# Mutating a minibinder against a Thermoprotei transcription elongation factor

The target is a transcription elongation factor from Thermoprotei, or possibly one domain of it.

Target sequence: MGRRSRKRYKRPIRKVRRLPKLFQCPACGLPTLTIDVSTHVDEEGYEHKSALIRCLNPKCGLRAEMDDIPTIFEAVDVYAKFLDGFTSGEVKVVYEKGEEESGESQ

Starting binder: NFAYEAARDFVDIYAGYEEYRGALDIIARGAAEIDDKGMSKDEIEAKEREVLDMADRAMRDAGISEDRAREFKQHIRQLFNLIANN

Predicted structure:
């Protein structure tokens, strides 16, 4: 009589996340742009995809966020859309350079 | 502090990938040494090879597959190319 003899403590299966790719930064030209794509669920249960875009070059410091990305888009698709928005000025970007601006307040 | 700052941002991007922590620590220490010693381009390239070897061992010890390790090493090479050419 072994109905419950199968004691299986199922470990949480962590989703295999793909590593963020590096793309050419449109501001500094170096292959240092990262796009970190994430999915979140809204109050109504709908999935939404967003991206955090950052350049690793401290002399550039490009940062951008994109929301409402089609769920079928992968990082390369997001990059293409980002380039269009960057060129047109429709995507808001900021530049957080590695210089210590506050450290030079005199 | 160019190498340190680039490596810090690099580490932050991958911080949620716990299996890479050992490799990320190696990268951060290598970048700090580059800045501390004011390494030349040739010295940075030698450091890159050292970091790649050490990171590869750390990834194997963490159970990362050969294919995933190869992918991550390409990202390390891109980081060090940024550092060496600045």
């Amino acid at each position: 009589m072994g109905r419950r003899s199968r004691k299986r403590y199922k470990r949480p299966i962590r989703k295999v996340r793909r590593l963020p790719k590096l793309f050419q930064c449109p501001a500094c030209g170096l292959p240092t742009l990262t796009i970190d794509v994430s999915t979140h669920v809204d109050e109504e249960g709908y999935e939404h995809k967003s991206a955090l875009i950052r350049c690793l070059n401290p002399k550039c410091g490009l940062r951008a966020e994109m929301d409402d990305i089609p769920t079928i888009f992968e990082a390369v698709d997001v990059y293409a859309k980002f380039l269009d928005g960057f060129t047109s000025g429709e995507v808001k970007v900021v530049y957080e350079k590695g210089e210590e601006e506050s450290g030079e307040s005199q | 502090n160019f190498a340190y700052e680039a490596a810090r941002d690099f580490v932050d991007i991958y911080a949620g990938y716990e299996e890479y922590r050992g490799a990320l620590d190696i990268i951060a220490r290598g970048a700090a040494e580059i800045d501390d010693k004011g390494m030349s381009k040739d010295e940075i390239e030698a450091k890159e090879r050292e970091v790649l070897d050490m990171a590869d061992r750390a990834m194997r010890d963490a159970g990362i597959s050969e294919d995933r390790a190869r992918e991550f090493k390409q990202h390390i090479r891109q980081l060090f190319n940024l550092i060496a050419n600045n």

All structures and binding effects here are computed by a model rather than measured.

## Trial 1: E5M

Binder Glu5, in helix 1, rests against target Pro58 and Gly98. With methionine there, computed binding goes up, and this variant becomes the parent, the design on which further mutations are made. Met5 touches the same residues, so the gain probably comes from a nonpolar side chain suiting the proline ring better than a carboxylate.

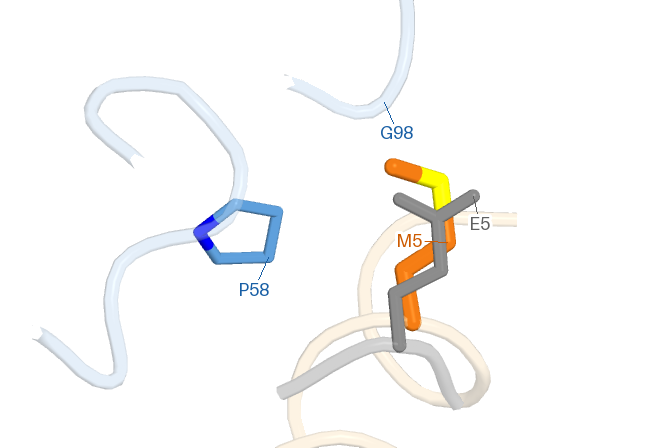
E5M beside target Pro58 and Gly98, with the old side chain gray, the new one orange and target residues blue. In every panel, a dashed line is a polar contact in that particular model; the description keeps to bonds found in a majority of the models.

## Trial 2: Y14I and F72M

Binder Tyr14 (helix 1) covers target Leu19 and Pro20, and binder Phe72 (helix 4) also meets that leucine. Computed binding goes down sharply. No reliable complex is predicted. Removing both rings may leave Leu19 poorly enclosed, but their effects cannot be separated.

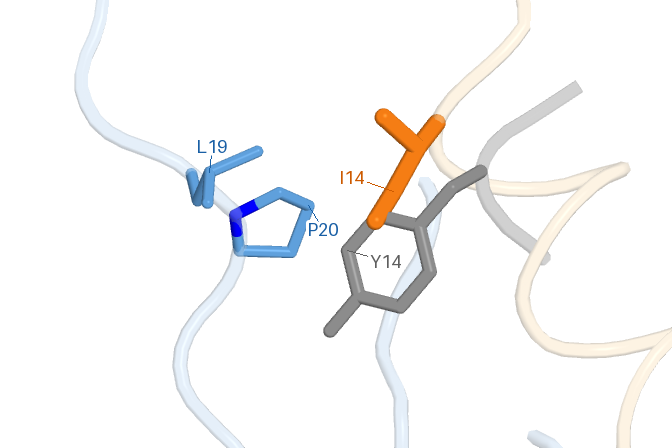
Y14I with target Leu19 and Pro20.

## Trial 3: F10A

In helix 1, binder Phe10 contacts target Leu56. Alanine sends computed binding far down. The binder can no longer be placed with confidence, plausibly because a methyl group cannot fill the space the ring leaves.

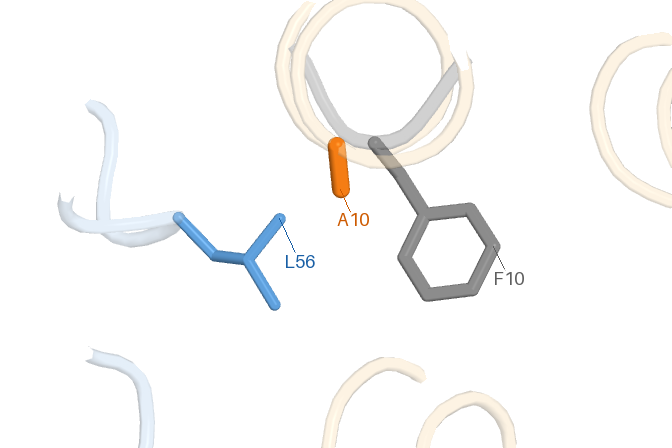
F10A overlaid on the parent's pose, near target Leu56.

## Trial 4: A6W

Binder Ala6, also in helix 1, sits against target Pro58. Computed binding drops steeply with tryptophan. The predicted arrangement is uncertain, but the bulky indole probably cannot fit where the helix approaches the target so closely.

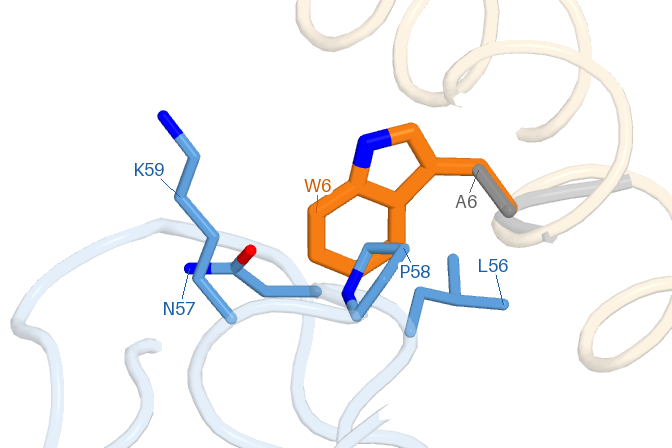
A6W on the parent's pose, with target Leu56, Asn57, Pro58 and Lys59.

## Trial 5: E71L

From helix 4, binder Glu71 touches target Leu19 and forms a salt bridge with target Lys21. The mutation takes computed binding down a long way. No dependable pose emerges. Leucine cannot pair with lysine's charge, which may account for some of the loss.

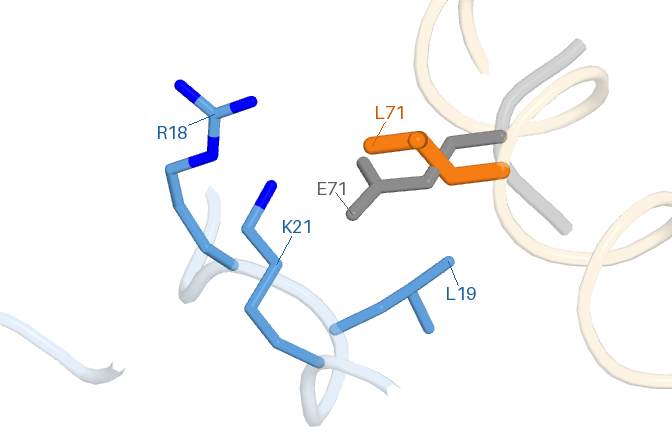
E71L on the parent's pose, with target Arg18, Leu19 and Lys21.

## Trial 6: F10V and Y14R

Binder Phe10 meets target Leu56, while binder Tyr14 lies over target Leu19 and Pro20. Computed binding falls heavily, and the docking becomes unclear. Valine may be too small, or arginine too polar for these hydrophobic partners, or both.

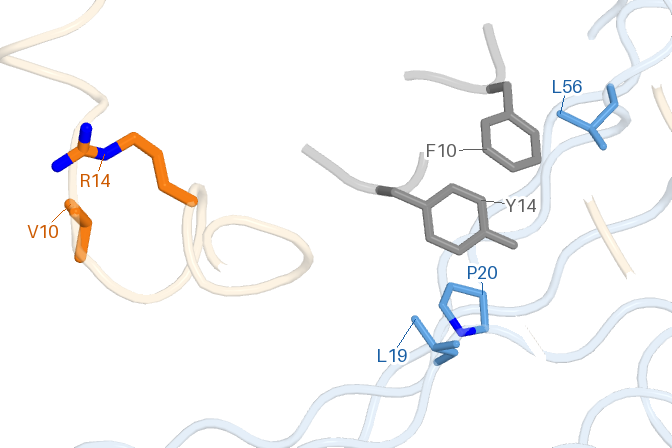
F10V and Y14R on the parent's pose, with target Leu19, Pro20 and Leu56.

## Trial 7: Y14F and E71D

Binder Tyr14, beside target Leu19 and Pro20, gives up its hydroxyl, and binder Glu71, beside target Leu19 and Lys21, is shortened by one carbon. Computed binding goes far down. Without a trustworthy structure the cause stays open: the hydroxyl could matter, or aspartate could fall short of the lysine. Even conservative mutations can be costly.

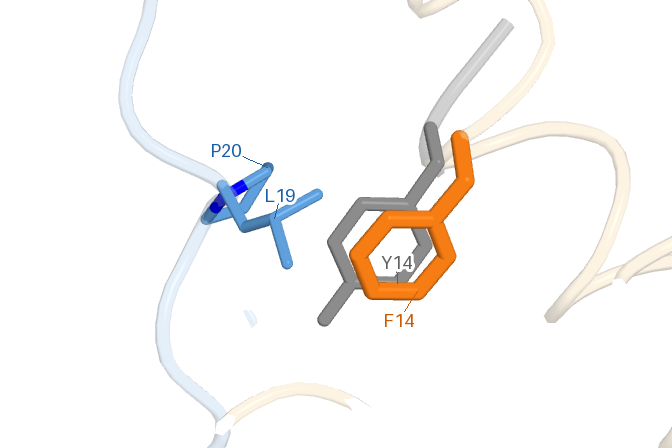
Y14F next to target Leu19 and Pro20.

## Trial 8: N1S and Q78V

Binder Asn1 has no lasting target contact, whereas binder Gln78, in helix 4, leans on target Leu22. Computed binding goes up greatly, and both mutations enter the parent. Ser1 remains free, Val78 keeps the leucine contact, and binder Arg68 gains a hydrogen bond to the backbone of target Arg17. A better hydrophobic match to Leu22 is a plausible reason, though neither mutation is tested alone.

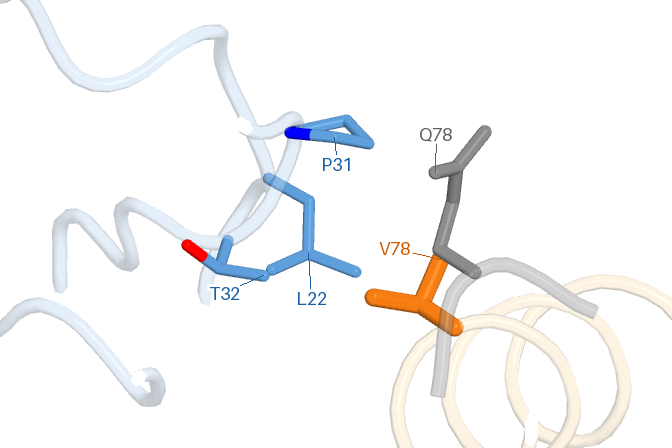
Q78V with target Leu22, Pro31 and Thr32.

## Trial 9: R68D

Binder Arg68, in helix 4, donates that hydrogen bond to target Arg17. Reversing its charge leaves computed binding about level, so the parent stays. Asp68 only grazes target Leu19. Binder Val78 picks up target Pro31, while some contacts lapse, including binder Phe10 with target Leu56. The hydrogen bond appears dispensable.

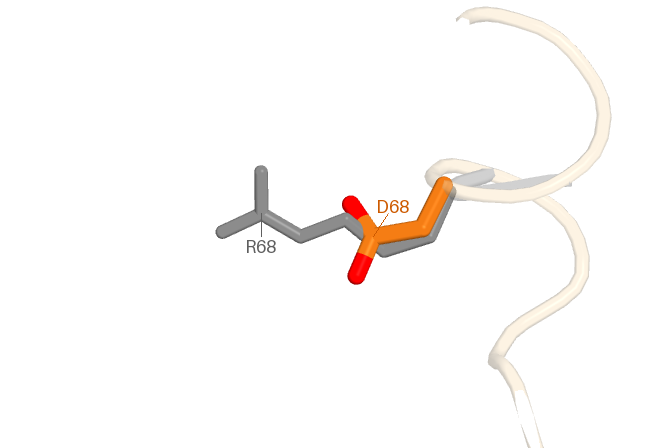
R68D with the parent overlaid on the new pose and no target residue near enough to draw.

## Trial 10: Y14R and E19R

Binder Tyr14 contacts target Leu19 and Pro20, and binder Glu19, in helix 2, brushes target Arg17. A large drop in computed binding follows, with no convincing complex. Added positive charge may be unwelcome along this arginine-rich stretch of the target, and losing the ring may also contribute.

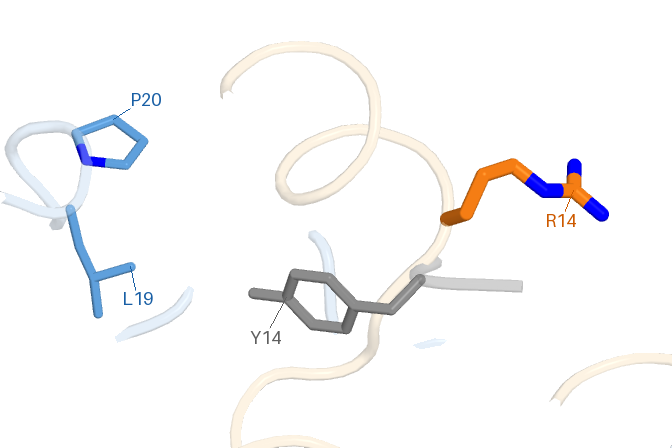
Y14R beside target Leu19 and Pro20.

## Trial 11: F2D and I13V

In helix 1, binder Phe2 lies against target Pro58 and Lys59, and binder Ile13 sits among target Pro20, Thr34, Arg54 and Leu56. Computed binding goes down markedly. Asp2 merely skims target Glu99, and Val13 no longer reaches Leu56. Binder Met5 leaves Pro58, although binder Asn86 gains packing against Lys59. Reduced nonpolar contact at either mutated site could be responsible.

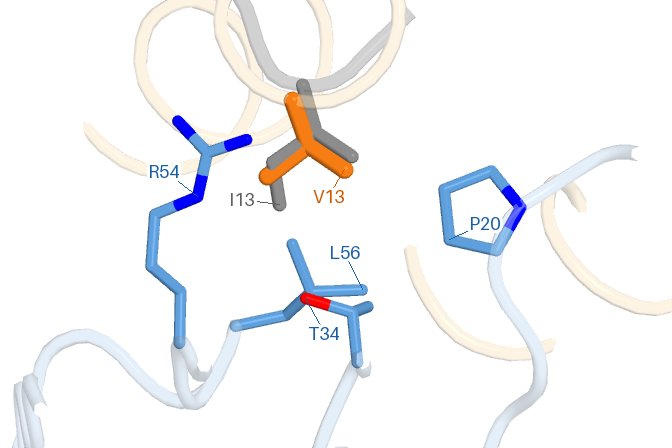
I13V among target Pro20, Thr34, Arg54 and Leu56.

## Trial 12: A6F

Phenylalanine replaces binder Ala6, which faces target Pro58. Computed binding ends up far below the parent's. Phe6 touches the proline, but binder Phe2 loses target Pro58 and Lys59, and binder Asp9 loses its salt bridge to target Arg63. Together with A6W, this suggests that a large ring here crowds out neighboring contacts.

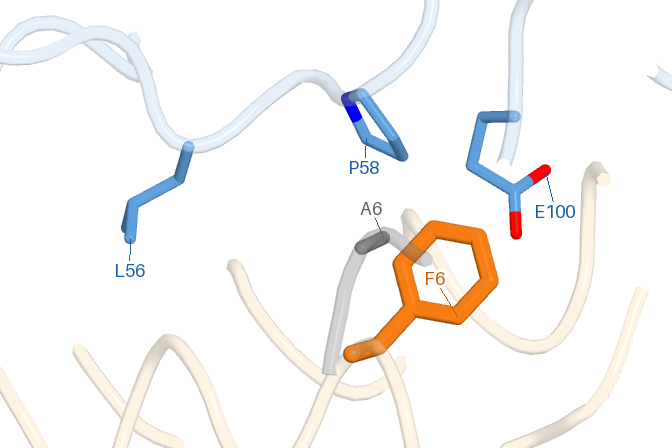
A6F with target Leu56, Pro58 and Glu100.

## Trial 13: L82F

Binder Leu82, in helix 4, nestles among target Thr32, Leu56 and Asn57. Phenylalanine brings computed binding sharply down. The binder shifts: Phe82 moves to target Gly29 and Leu30, and although new contacts form elsewhere, binder Phe2 and Met5 come off target Pro58. The ring is probably the wrong size or shape for leucine's site.

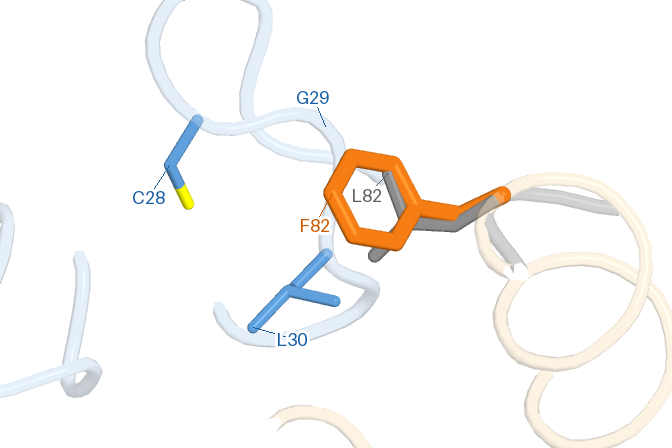
L82F with the parent overlaid on the new pose, near target Cys28, Gly29 and Leu30.

## Trial 14: F2L

Binder Phe2, the neighbor of target Pro58 and Lys59, now changes alone. Computed binding goes down by a wide margin. Leu2 finds no stable partner, and binder Met5 also loses Pro58. Hydrophobicity alone seems insufficient, perhaps because a flat aromatic ring reaches farther and stacks well on proline.

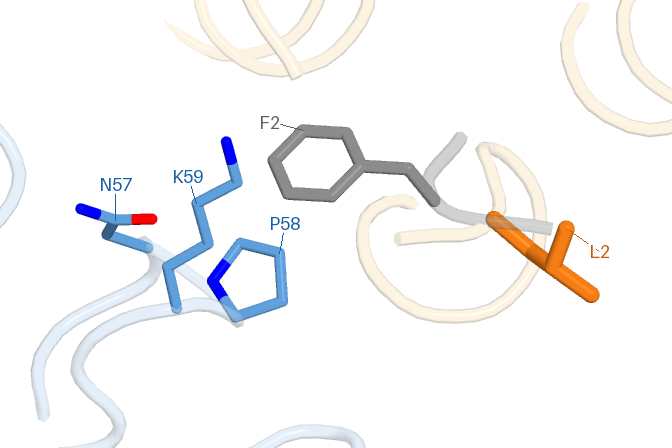
F2L with target Asn57, Pro58 and Lys59.

## Trial 15: E71L

This mutation returns in a parent that now carries N1S and Q78V, where binder Glu71 still contacts target Leu19 and Lys21. Computed binding goes down. Leu71 keeps the Leu19 contact but forms no salt bridge, which points to the charge pair as a likely factor in both trials.

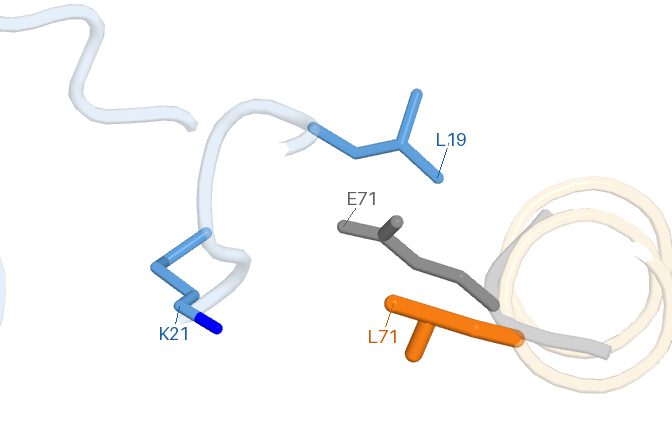
E71L beside target Leu19 and Lys21.

## Trial 16: D9N

Binder Asp9, in helix 1, forms a salt bridge with target Arg63. With asparagine, computed binding goes up, and D9N joins the parent. Asn9 instead lies against target Leu56 and hydrogen-bonds to its backbone. An amide can donate a hydrogen bond and is easier to bury than a carboxylate, which may outweigh the lost charge pair.

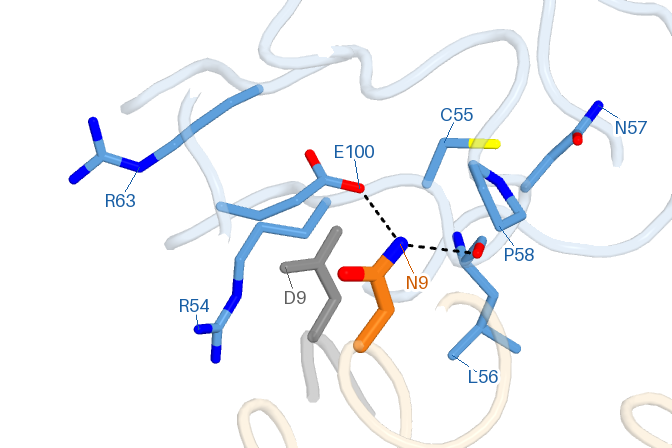
D9N with target Arg54 through Pro58, Arg63 and Glu100.

## Trial 17: S1H and M5L

Binder Ser1 has no regular partner, and binder Met5 rests on target Pro58. Computed binding is essentially unchanged, and neither mutation is kept. His1 stays free, while Leu5 touches target Pro58 and Gly98. Position 5 seems to accept either nonpolar side chain.

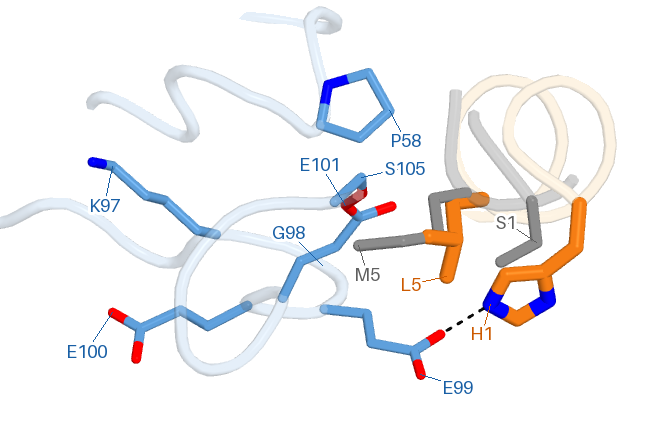
S1H and M5L with target Pro58, Lys97 through Glu101, and Ser105.

## Trial 18: F72V

Binder Phe72 presses on target Leu19. Valine lowers computed binding. Val72 scarcely reaches the leucine, binder Tyr14 and Tyr17 lose target Pro20, and Tyr17 loses a hydrogen bond to target Asp36. The phenyl ring may therefore support the whole aromatic cluster.

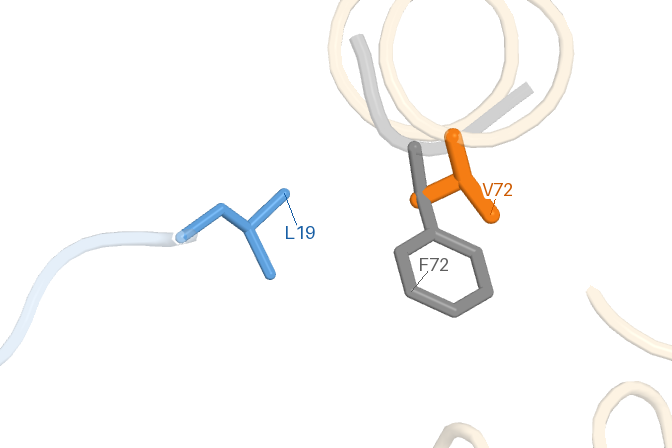
F72V next to target Leu19.

## The best design

The best design carries N1S, E5M, D9N and Q78V. Its computed binding is far above that of the start, and its interface is predicted with confidence.

Final binder: SFAYMAARNFVDIYAGYEEYRGALDIIARGAAEIDDKGMSKDEIEAKEREVLDMADRAMRDAGISEDRAREFKQHIRVLFNLIANN

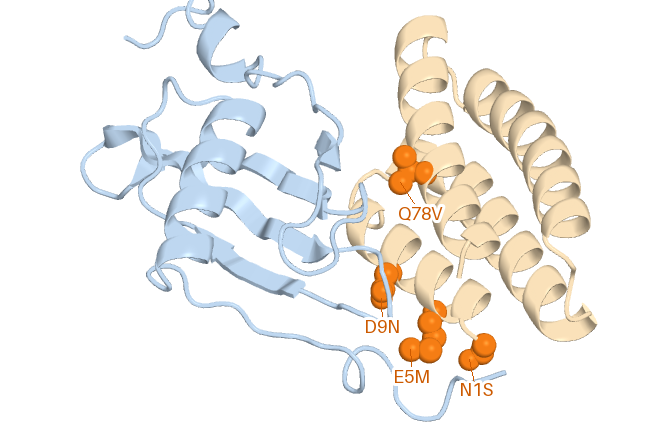
The final complex, with the target pale blue, the binder pale orange and side chains that differ from the start as orange spheres.

## What this target wants from a binder

Around target Leu56 and Pro58, the predictions favor a binder with aromatic Phe2 and Phe10, small Ala6, a nonpolar residue at position 5, an amide at position 9 and leucine at position 82. Binder Ile13 also reaches this patch, though it is never changed alone.

Along target Leu19 to Leu22, they favor the ring of binder Phe72, and binder Glu71 paired with target Lys21. Binder Tyr14 and Val78 look preferable too, on the evidence of double mutations only. Binder Tyr17 contacts this stretch but is untested, and binder positions 1 and 68 appear tolerant.

The predictions argue against large rings at binder positions 6 and 82, smaller side chains at 2, 10 and 72, and replacing the acid at 71 with leucine.